# Fitting a Nanobody to a Sel1 Repeat Protein

The target is a Sel1 repeat family protein from Delftia, and its binding site, mostly helical, poses a mixed chemical problem. Greasy and aromatic residues (Val52, Tyr84, Cys91, Ile95, Trp116) lie among acids (Asp60, Asp114, Asp119, Glu123) and a few bases (Arg62, Arg94). A binder must bury the first kind while answering the charges of the others. Here the binder is a nanobody, which meets the target mainly through three loops, CDR1, CDR2 and CDR3. Every structure and every binding outcome below is a prediction, computed from a modeled interface and not measured.

Target sequence: MNRDKQKKAMRKRYLARINLEAACNAQDSGCLDHAIELYALAAKFGSVEAMVNLGNLYSDSRGKKRNLLAKKLYKDAYKKGCAYGATALGCQYRIEGDLNAARIWFKRALKYGDLWAGDYLVEISPPISSNSFK

Starting nanobody, the first parent sequence: QVQLVETGGGLVQPGGSLRLSCTASGFRFKFYAMTWYRQAPGKQRELVAVIGSSGSRTNYTDSVRGRFTISRDNTKNMVYLQMNSLKPEDTAVYYCNVHPPISWGQGTQVTVSS

Structure prediction before any mutation:
Amino acid sequence: MNRDKQKKAMRKRYLARINLEAACNAQDSGCLDHAIELYALAAKFGSVEAMVNLGNLYSDSRGKKRNLLAKKLYKDAYKKGCAYGATALGCQYRIEGDLNAARIWFKRALKYGDLWAGDYLVEISPPISSNSFK
Amino acid sequence: QVQLVETGGGLVQPGGSLRLSCTASGFRFKFYAMTWYRQAPGKQRELVAVIGSSGSRTNYTDSVRGRFTISRDNTKNMVYLQMNSLKPEDTAVYYCNVHPPISWGQGTQVTVSS
């Protein structure tokens, strides 16, 4: 990687960090519309934490459009190596009743190092030796 | 939207007990594993306990296993942490959360003074 590409990458990481910090401050102040804008900007610059945080703001059992946006953001975080993106995506599929997809995403989260995704996986998997009553 | 409110902290002597409560709102509580974290001054926030969404599965960090008990009431959207045999090293602000963490409340201060 030449010096110009390295310099551009460092600036991108800096912009991701400052916009993430600003987004968190806006959210803590209750300025949710502003927080959404700043998280989106931080995510554009590659902030994986911003992808998850924005997904969490969009996550809602009442809104199909927001749920689709949240799932896309969680998947983008997973593609960048974030185990919590996979866990959150599994949780969303579980809420929607798609247990096959939920199990796949919890297994991916576990593989990426979220050991507590294993609890989710066990909860939605059949018991090995017990009958079907829960 | 998501709100997590911790209560029940206080000052206790070593060997004492406290019961922390967490009231949760703004999300589908019954579908989520719930956690307790703690943060002592100058230290990183650390996971203390986790409870599965139904309440049937629990786990603990080694330093509290056998002394602390996490529980939940899905009809009230509440999580609890029973803390027995408290030690000065348990002094911290305690936070509840969803797994993975979504939102941090103000926490509740636990102080165990020798």
């Amino acid at each position: 990687m030449n010096r110009d590409k390295q310099k551009k990458a460092m600036r991108k990481r800096y912009l991701a960090r400052i916009n993430l910090e600003a987004a968190c401050n806006a959210q803590d102040s209750g300025c949710l519309d502003h927080a959404i804008e700043l998280y989106a900007l931080a995510a554009k610059f590659g902030s994986v934490e911003a992808m998850v945080n924005l997904g969490n703001l969009y996550s809602d059992s009442r809104g199909k459009k927001r749920n689709l946006l949240a799932k896309k953001l969680y998947k983008d975080a997973y593609k960048k190596g974030c185990a919590y993106g996979a866990t959150a995506l599994g949780c969303q599929y579980r809420i929607e009743g798609d247990l096959n997809a939920a199990r796949i995403w919890f297994k991916r989260a576990l593989k990426y190092g979220d050991l507590w995704a294993g609890d989710y996986l066990v909860e939605i998997s059949p018991p090995i030796s017990s009958n079907s009553f829960k | 939207q998501v709100q997590l409110v911790e209560t029940g902290g206080g000052l206790v002597q070593p060997g004492g007990s406290l019961r922390l409560s967490c009231t949760a709102s703004g999300f589908r509580f019954k579908f989520y594993a719930m956690t307790w974290y703690r943060q002592a001054p100058g230290k990183q926030r650390e996971l203390v306990a986790v409870i599965g969404s139904s309440g049937s599965r629990t786990n603990y960090t080694d330093s509290v296993r056998g002394r602390f008990t996490i529980s939940r009431d899905n009809t009230k959207n509440m999580v609890y942490l029973q803390m027995n045999s408290l030690k000065p090293e348990d002094t911290a602000v305690y936070y509840c959360n969803v797994h993975p963490p979504i939102s941090w409340g103000q926490g509740t201060q636990v102080t165990v003074s020798s």

Residues are numbered sequentially along each chain, not by an antibody scheme.

## 1. G52D

Binder Gly52 sits in CDR2 and has no side chain. What happens if it becomes an aspartate?

The edit is expected to hurt badly, so the parent sequence stands. Gly52 only grazes target Glu123. The model of the candidate is too uncertain to show new contacts, but a negative side chain beside a glutamate probably invites repulsion.

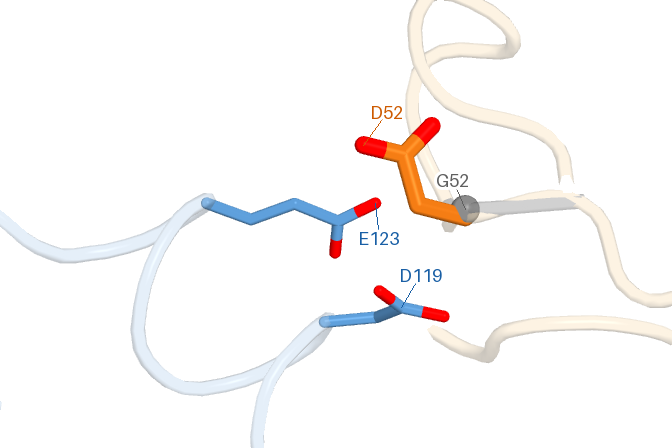
G52D laid onto the parent pose near target Asp119 and Glu123, with the old side chain gray, the new one orange and the target blue. In every panel, a dashed line is a polar contact in that particular model; the text goes by what most predictions agree on, which may be fewer bonds.

## 2. G52L + N59G

Now Gly52 becomes leucine while Asn59, also in CDR2, becomes glycine. Does this pair suit the site?

Severe harm is predicted, and neither edit is kept. Asn59 packs against target Trp116 in the parent sequence, and glycine has no side chain to do that. This may contribute, but the pair cannot be separated and the modeled contacts are unreliable.

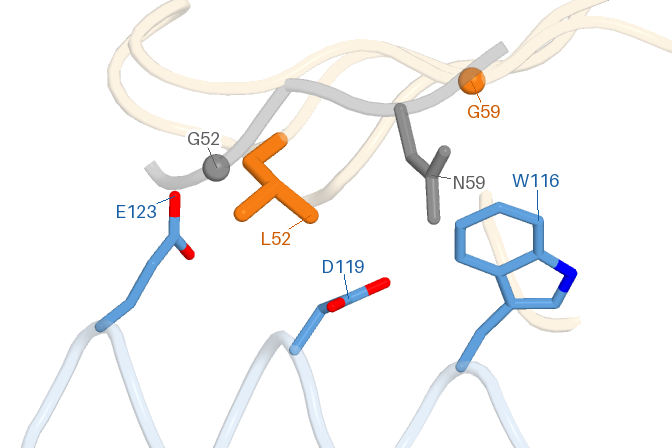
G52L and N59G near target Trp116, Asp119 and Glu123.

## 3. R28L + P100Q

Arg28 in CDR1 becomes leucine, and Pro100 in CDR3 becomes glutamine. Can the interface absorb both?

It is expected to suffer greatly, and the parent sequence is unchanged. Arg28 rests on target Ile95, and Pro100 on Tyr84 and Thr87. Polar glutamine may suit that second patch less well than proline, though no trustworthy contacts emerge and the blame cannot be divided.

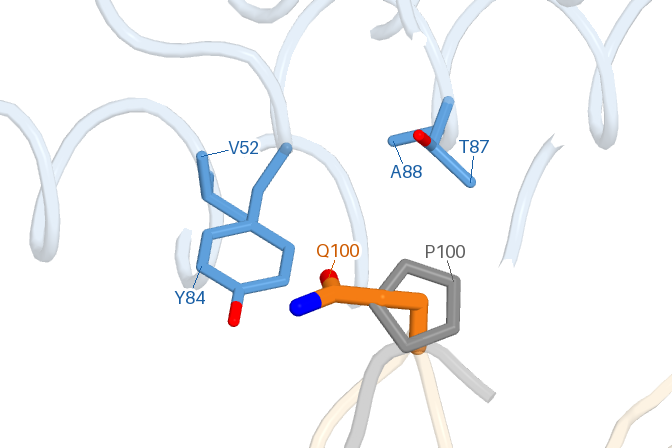
P100Q near target Val52, Tyr84, Thr87 and Ala88.

## 4. F31Y + P101F

Phe31 in CDR1 gains a hydroxyl as tyrosine, while Pro101 in CDR3 becomes the larger phenylalanine. What does the added bulk do?

This candidate is expected to hurt, though less drastically than those before it, and it is set aside. Tyr31 still packs on target Arg94 and Ile95 but loses its backbone hydrogen bond to Arg94. Phe101 leaves Tyr84 for Val52, Asn56 and Tyr74, and His99 no longer packs on Asp114. The new greasy contacts apparently do not repay these losses; which edit matters more is unclear.

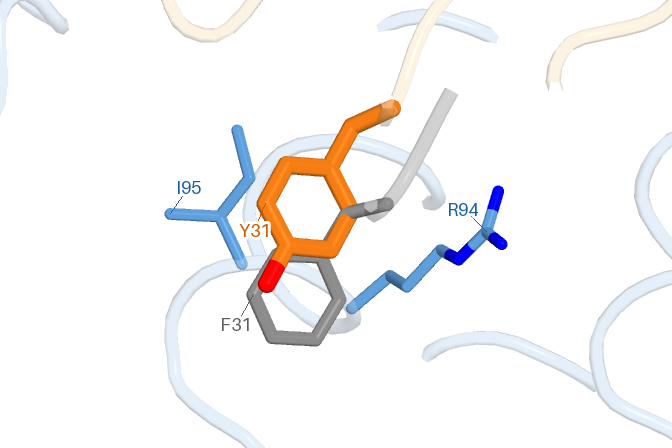
F31Y near target Arg94 and Ile95.

## 5. P100L

Pro100 is edited alone, to leucine, which is also greasy. Is greasiness enough here?

Apparently not: a large loss is predicted, and proline stays. The parent residue touches target Tyr84 and Thr87, while the leucine version gives no dependable picture. Since glutamine at this position also came with a large loss, proline's rigid ring may matter as well as its greasiness.

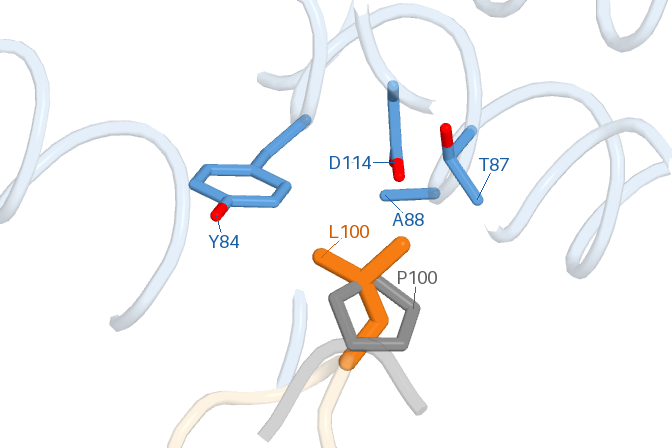
P100L near target Tyr84, Thr87, Ala88 and Asp114.

## 6. F31L + R57P

Phe31 becomes leucine and Arg57, in CDR2, becomes proline. How does the site respond?

The pair is expected to hurt severely, leaving the parent sequence in place. Arg57 forms a salt bridge with target Asp119 and packs on Val122; uncharged proline cannot form that bridge. Phe31 packs on Arg94 and Ile95. The model is too unsure to show what replaces these contacts, or which loss weighs more.

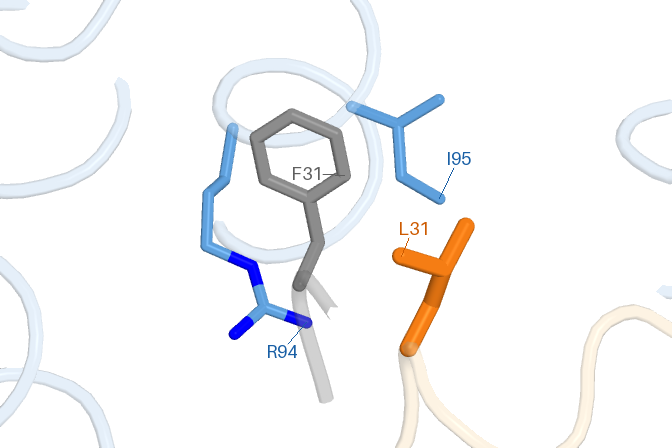
F31L near target Arg94 and Ile95.

## 7. A33I + P101R

Ala33 in CDR1 grows into isoleucine, and Pro101 in CDR3 becomes arginine. What do a larger greasy group and a new positive charge bring?

Together they are expected to help, and both enter the parent sequence. Ile33 keeps the backbone hydrogen bond to target Tyr120 and packs on Asp119 as well as Tyr120. Arg101 gives up Tyr84, packs on Asn56 and forms a salt bridge with Asp60. Opposite charges plausibly favor that last contact, but the pair does not reveal each edit's share.

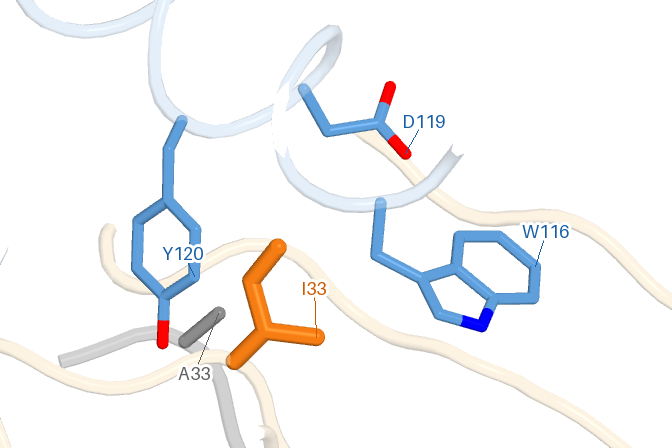
A33I near target Trp116, Asp119 and Tyr120.

## 8. G52S

Position 52 returns, this time as a small polar serine. Does it fare differently from aspartate or leucine?

The edit is expected to help, and Ser52 is carried forward. It hydrogen-bonds to and packs on target Glu123, which glycine merely grazed. Ser54 and Ser56 also gain hydrogen bonds to Glu123, while Ser53 loses its own. An uncharged polar group likely suits this acid where a negative one would not.

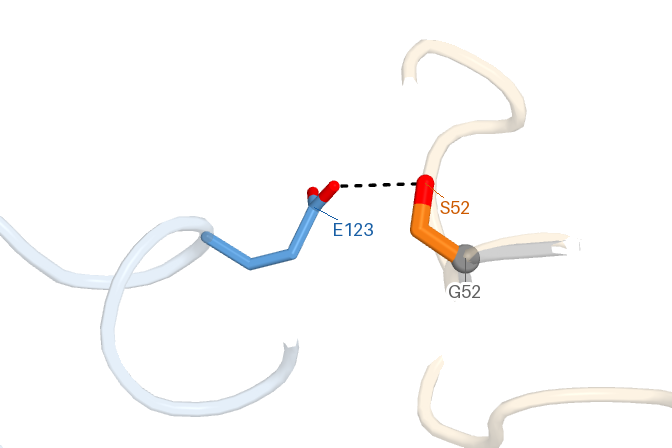
G52S near target Glu123.

## 9. F31L + S53Y

Phe31 becomes leucine again, now with Ser53 in CDR2 enlarged to tyrosine. Can a new aromatic ring make up for a lost one?

The prediction is a large setback, so neither edit is retained. Tyr53 does pack on target Arg94, Tyr120 and Glu123 and adds hydrogen bonds to Glu123. Yet Leu31 no longer packs on Arg94, Tyr32 loses Ile95, and Ser52 stops packing on Glu123. Gained contacts evidently do not guarantee a gain overall, and the two effects remain entangled.

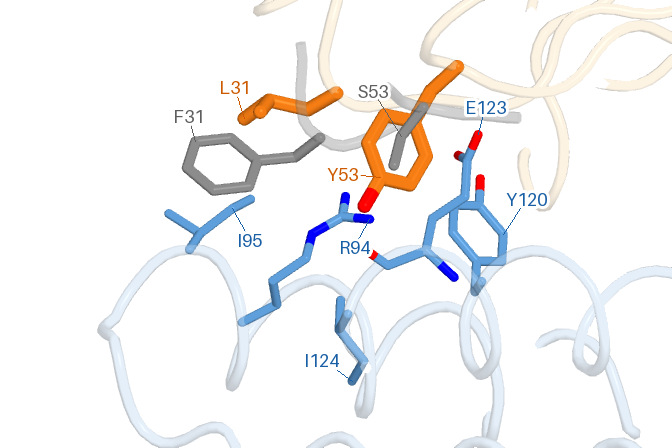
F31L and S53Y near target Arg94, Ile95, Tyr120, Glu123 and Ile124.

## 10. F31L

What does the leucine do at position 31 by itself?

It is expected to hurt badly, and Phe31 stays. The backbone hydrogen bond to target Arg94 survives, but the packing on Arg94 and Ile95 goes. Arg28 also drops its contacts with Ile95 and Arg62. Leucine lacks the aromatic ring, which is probably what this spot needs.

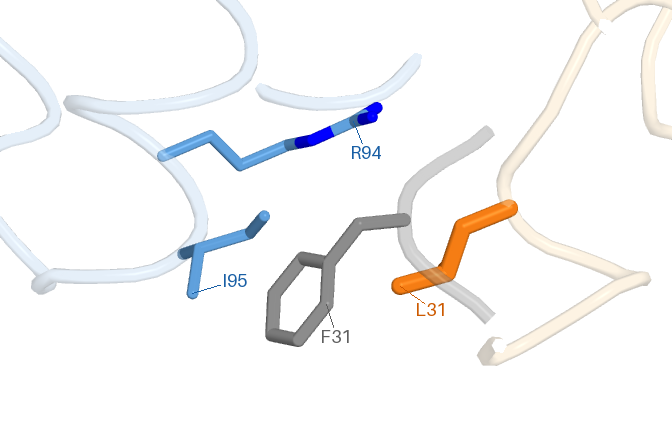
F31L near target Arg94 and Ile95.

## 11. S52G + S56V

Ser52 reverts to glycine, and Ser56, also in CDR2, becomes greasy valine. How much do these serines matter?

Losing both is expected to hurt, though not drastically, and the parent sequence keeps them. Each serine hydrogen-bonds to target Glu123; Gly52 only skims it and Val56 has no steady contact. Ser53 regains hydrogen bonds there, but Ser54 loses its own. Less polar contact with the acid is a plausible cause.

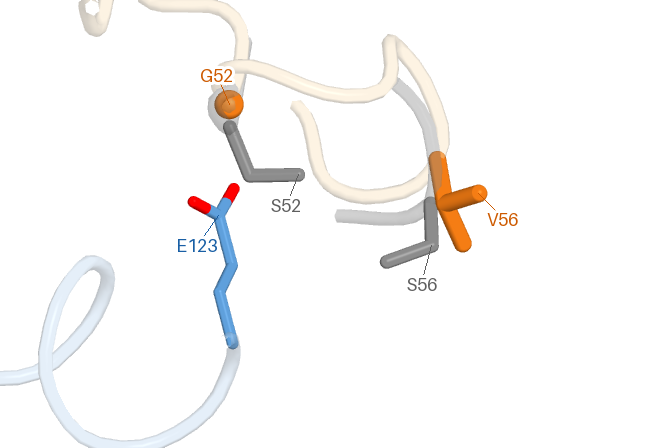
S52G and S56V near target Glu123.

## 12. Y32L

Tyr32, in CDR1, becomes leucine. Will a greasy residue without a ring serve?

A large loss is predicted, and the tyrosine is kept. Tyr32 packs on target Cys91 and Ile95; Leu32 holds only Cys91. Phe27 picks up Ile95 and Arg62, but Phe31 loses Arg94. The missing aromatic surface is a likely reason.

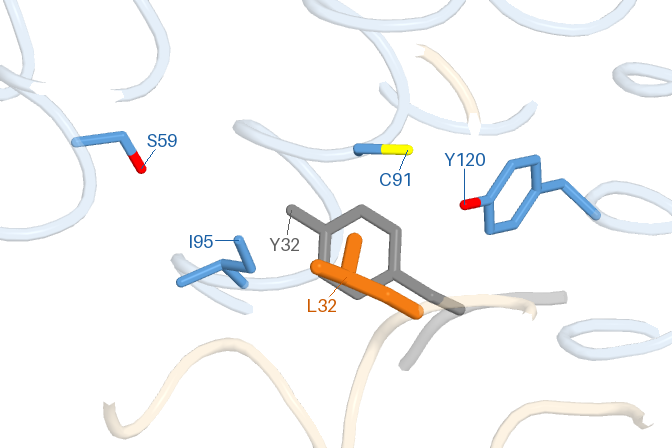
Y32L near target Ser59, Cys91, Ile95 and Tyr120.

## 13. Y32R

What if position 32 carries a long, positive arginine instead?

This too is expected to hurt greatly, and the parent sequence is untouched. The nanobody shifts in the model, and Arg32 makes only faint contact with target Asn56, Asp60, Cys91 and Tyr120. Phe31 loses its backbone hydrogen bond to Arg94. A charged side chain probably fits poorly against the greasy Cys91 and Ile95.

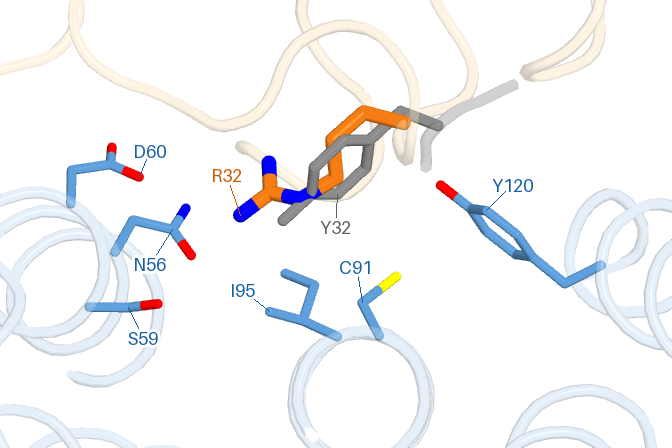
Y32R near target Asn56, Ser59, Asp60, Cys91, Ile95 and Tyr120.

## 14. F27K + R57Y

Phe27 in CDR1 becomes lysine, and Arg57 in CDR2 becomes tyrosine. Can an aromatic ring stand in for the arginine?

The pair is expected to do serious harm and is dropped. Tyr57 packs on target Asp119 but cannot form the salt bridge that Arg57 makes. Lys27 lies near Arg62, a like charge. Either change could contribute, and His99 also stops packing on Asp114.

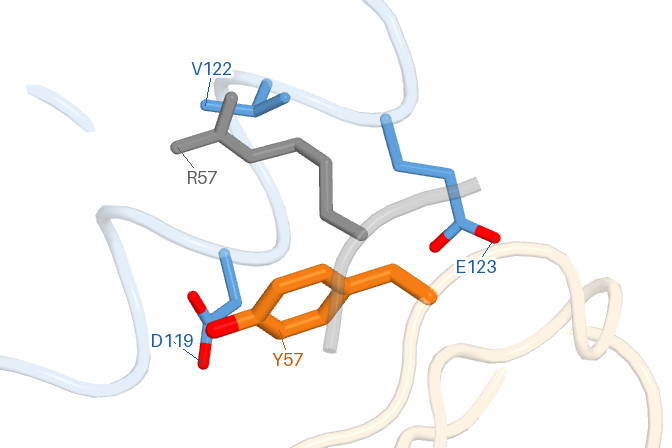
R57Y near target Asp119, Val122 and Glu123.

## 15. F27D + Y32T

Phe27 becomes aspartate and Tyr32 becomes threonine. Does a smaller, more polar CDR1 work?

It is expected to hurt severely, and both parent residues remain. Phe27 only skims target Asp60, whereas Tyr32 packs on Cys91 and Ile95. Threonine offers no ring for that greasy pair, a probable factor, but the modeled contacts are too uncertain to confirm it.

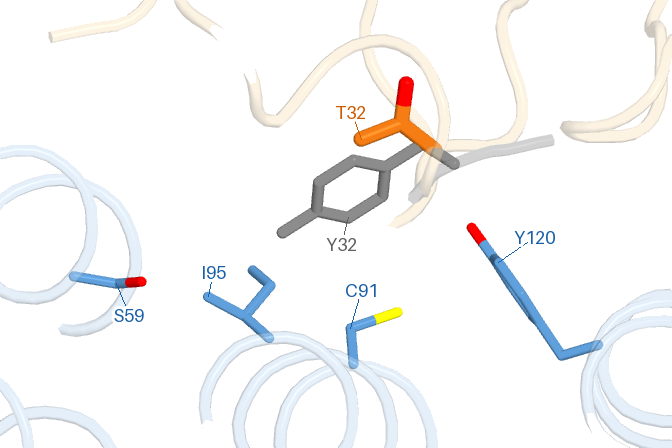
Y32T near target Ser59, Cys91, Ile95 and Tyr120.

## 16. S56G + I102F

Ser56 loses its side chain as glycine, and Ile102 in CDR3 becomes phenylalanine. How does this trade balance?

It is expected to help, and both edits join the parent sequence. Gly56 gives up the hydrogen bond to target Glu123. Phe102, where isoleucine barely reached Tyr84, packs on Glu49, Val52 and Tyr84. The larger aromatic surface probably outweighs the lost bond, although the edits were not tested apart.

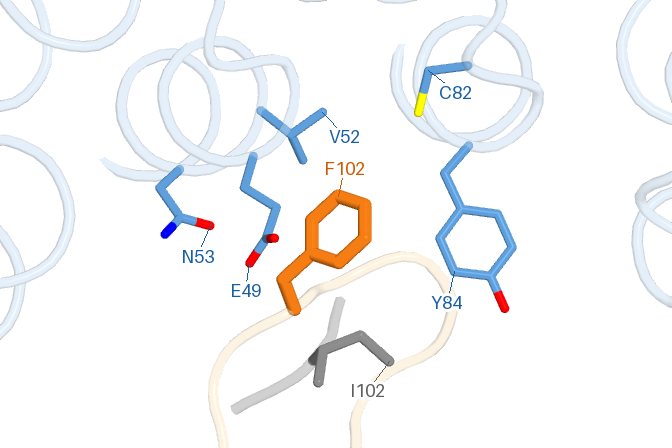
I102F near target Glu49, Val52, Asn53, Cys82 and Tyr84.

## The overall best

The last candidate is the best overall, and is predicted to bind far better than the starting nanobody. It carries A33I, G52S, S56G, P101R and I102F.

Final nanobody: QVQLVETGGGLVQPGGSLRLSCTASGFRFKFYIMTWYRQAPGKQRELVAVISSSGGRTNYTDSVRGRFTISRDNTKNMVYLQMNSLKPEDTAVYYCNVHPRFSWGQGTQVTVSS

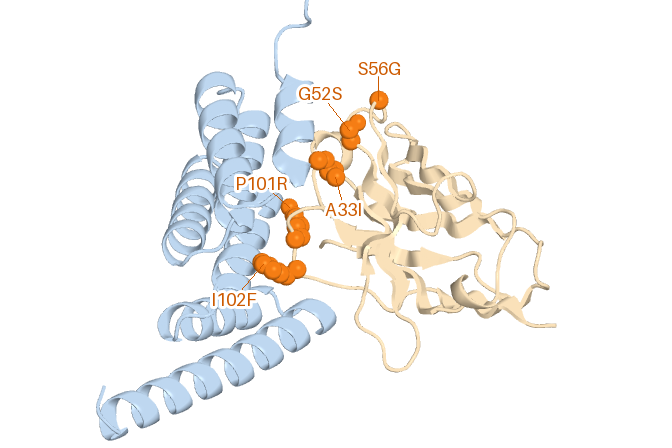
The whole final complex, with the target pale blue, the binder pale orange and the side chains that differ from the start shown as orange spheres.

## What this target wants from a binder

The predictions favor aromatic residues in CDR1. Phe31 covers target Arg94 and Ile95, and leucine alone fails there; tyrosine also lost ground, but alongside another edit. Tyr32 covers Cys91 and Ile95, and neither leucine nor arginine replaces it.

In CDR2, position 52 favors a small, uncharged polar side chain facing Glu123. Serine helps by itself, while aspartate is predicted to be very costly. Arg57 appears valuable for its salt bridge with Asp119, though both of its replacements came with other edits. Ser56 seems dispensable, at least when Phe102 is present.

In CDR3, Pro100 is best left alone, since even greasy leucine fails. Arg101, paired with Asp60, and Phe102, against Val52 and Tyr84, both look favorable, as does Ile33 in CDR1 beside Tyr120, but each arrived with a partner and its own share is unproven.

Above all, the predictions advise against placing negative charge near Glu123, trading away the CDR1 rings, or counting new contacts without asking what they displace.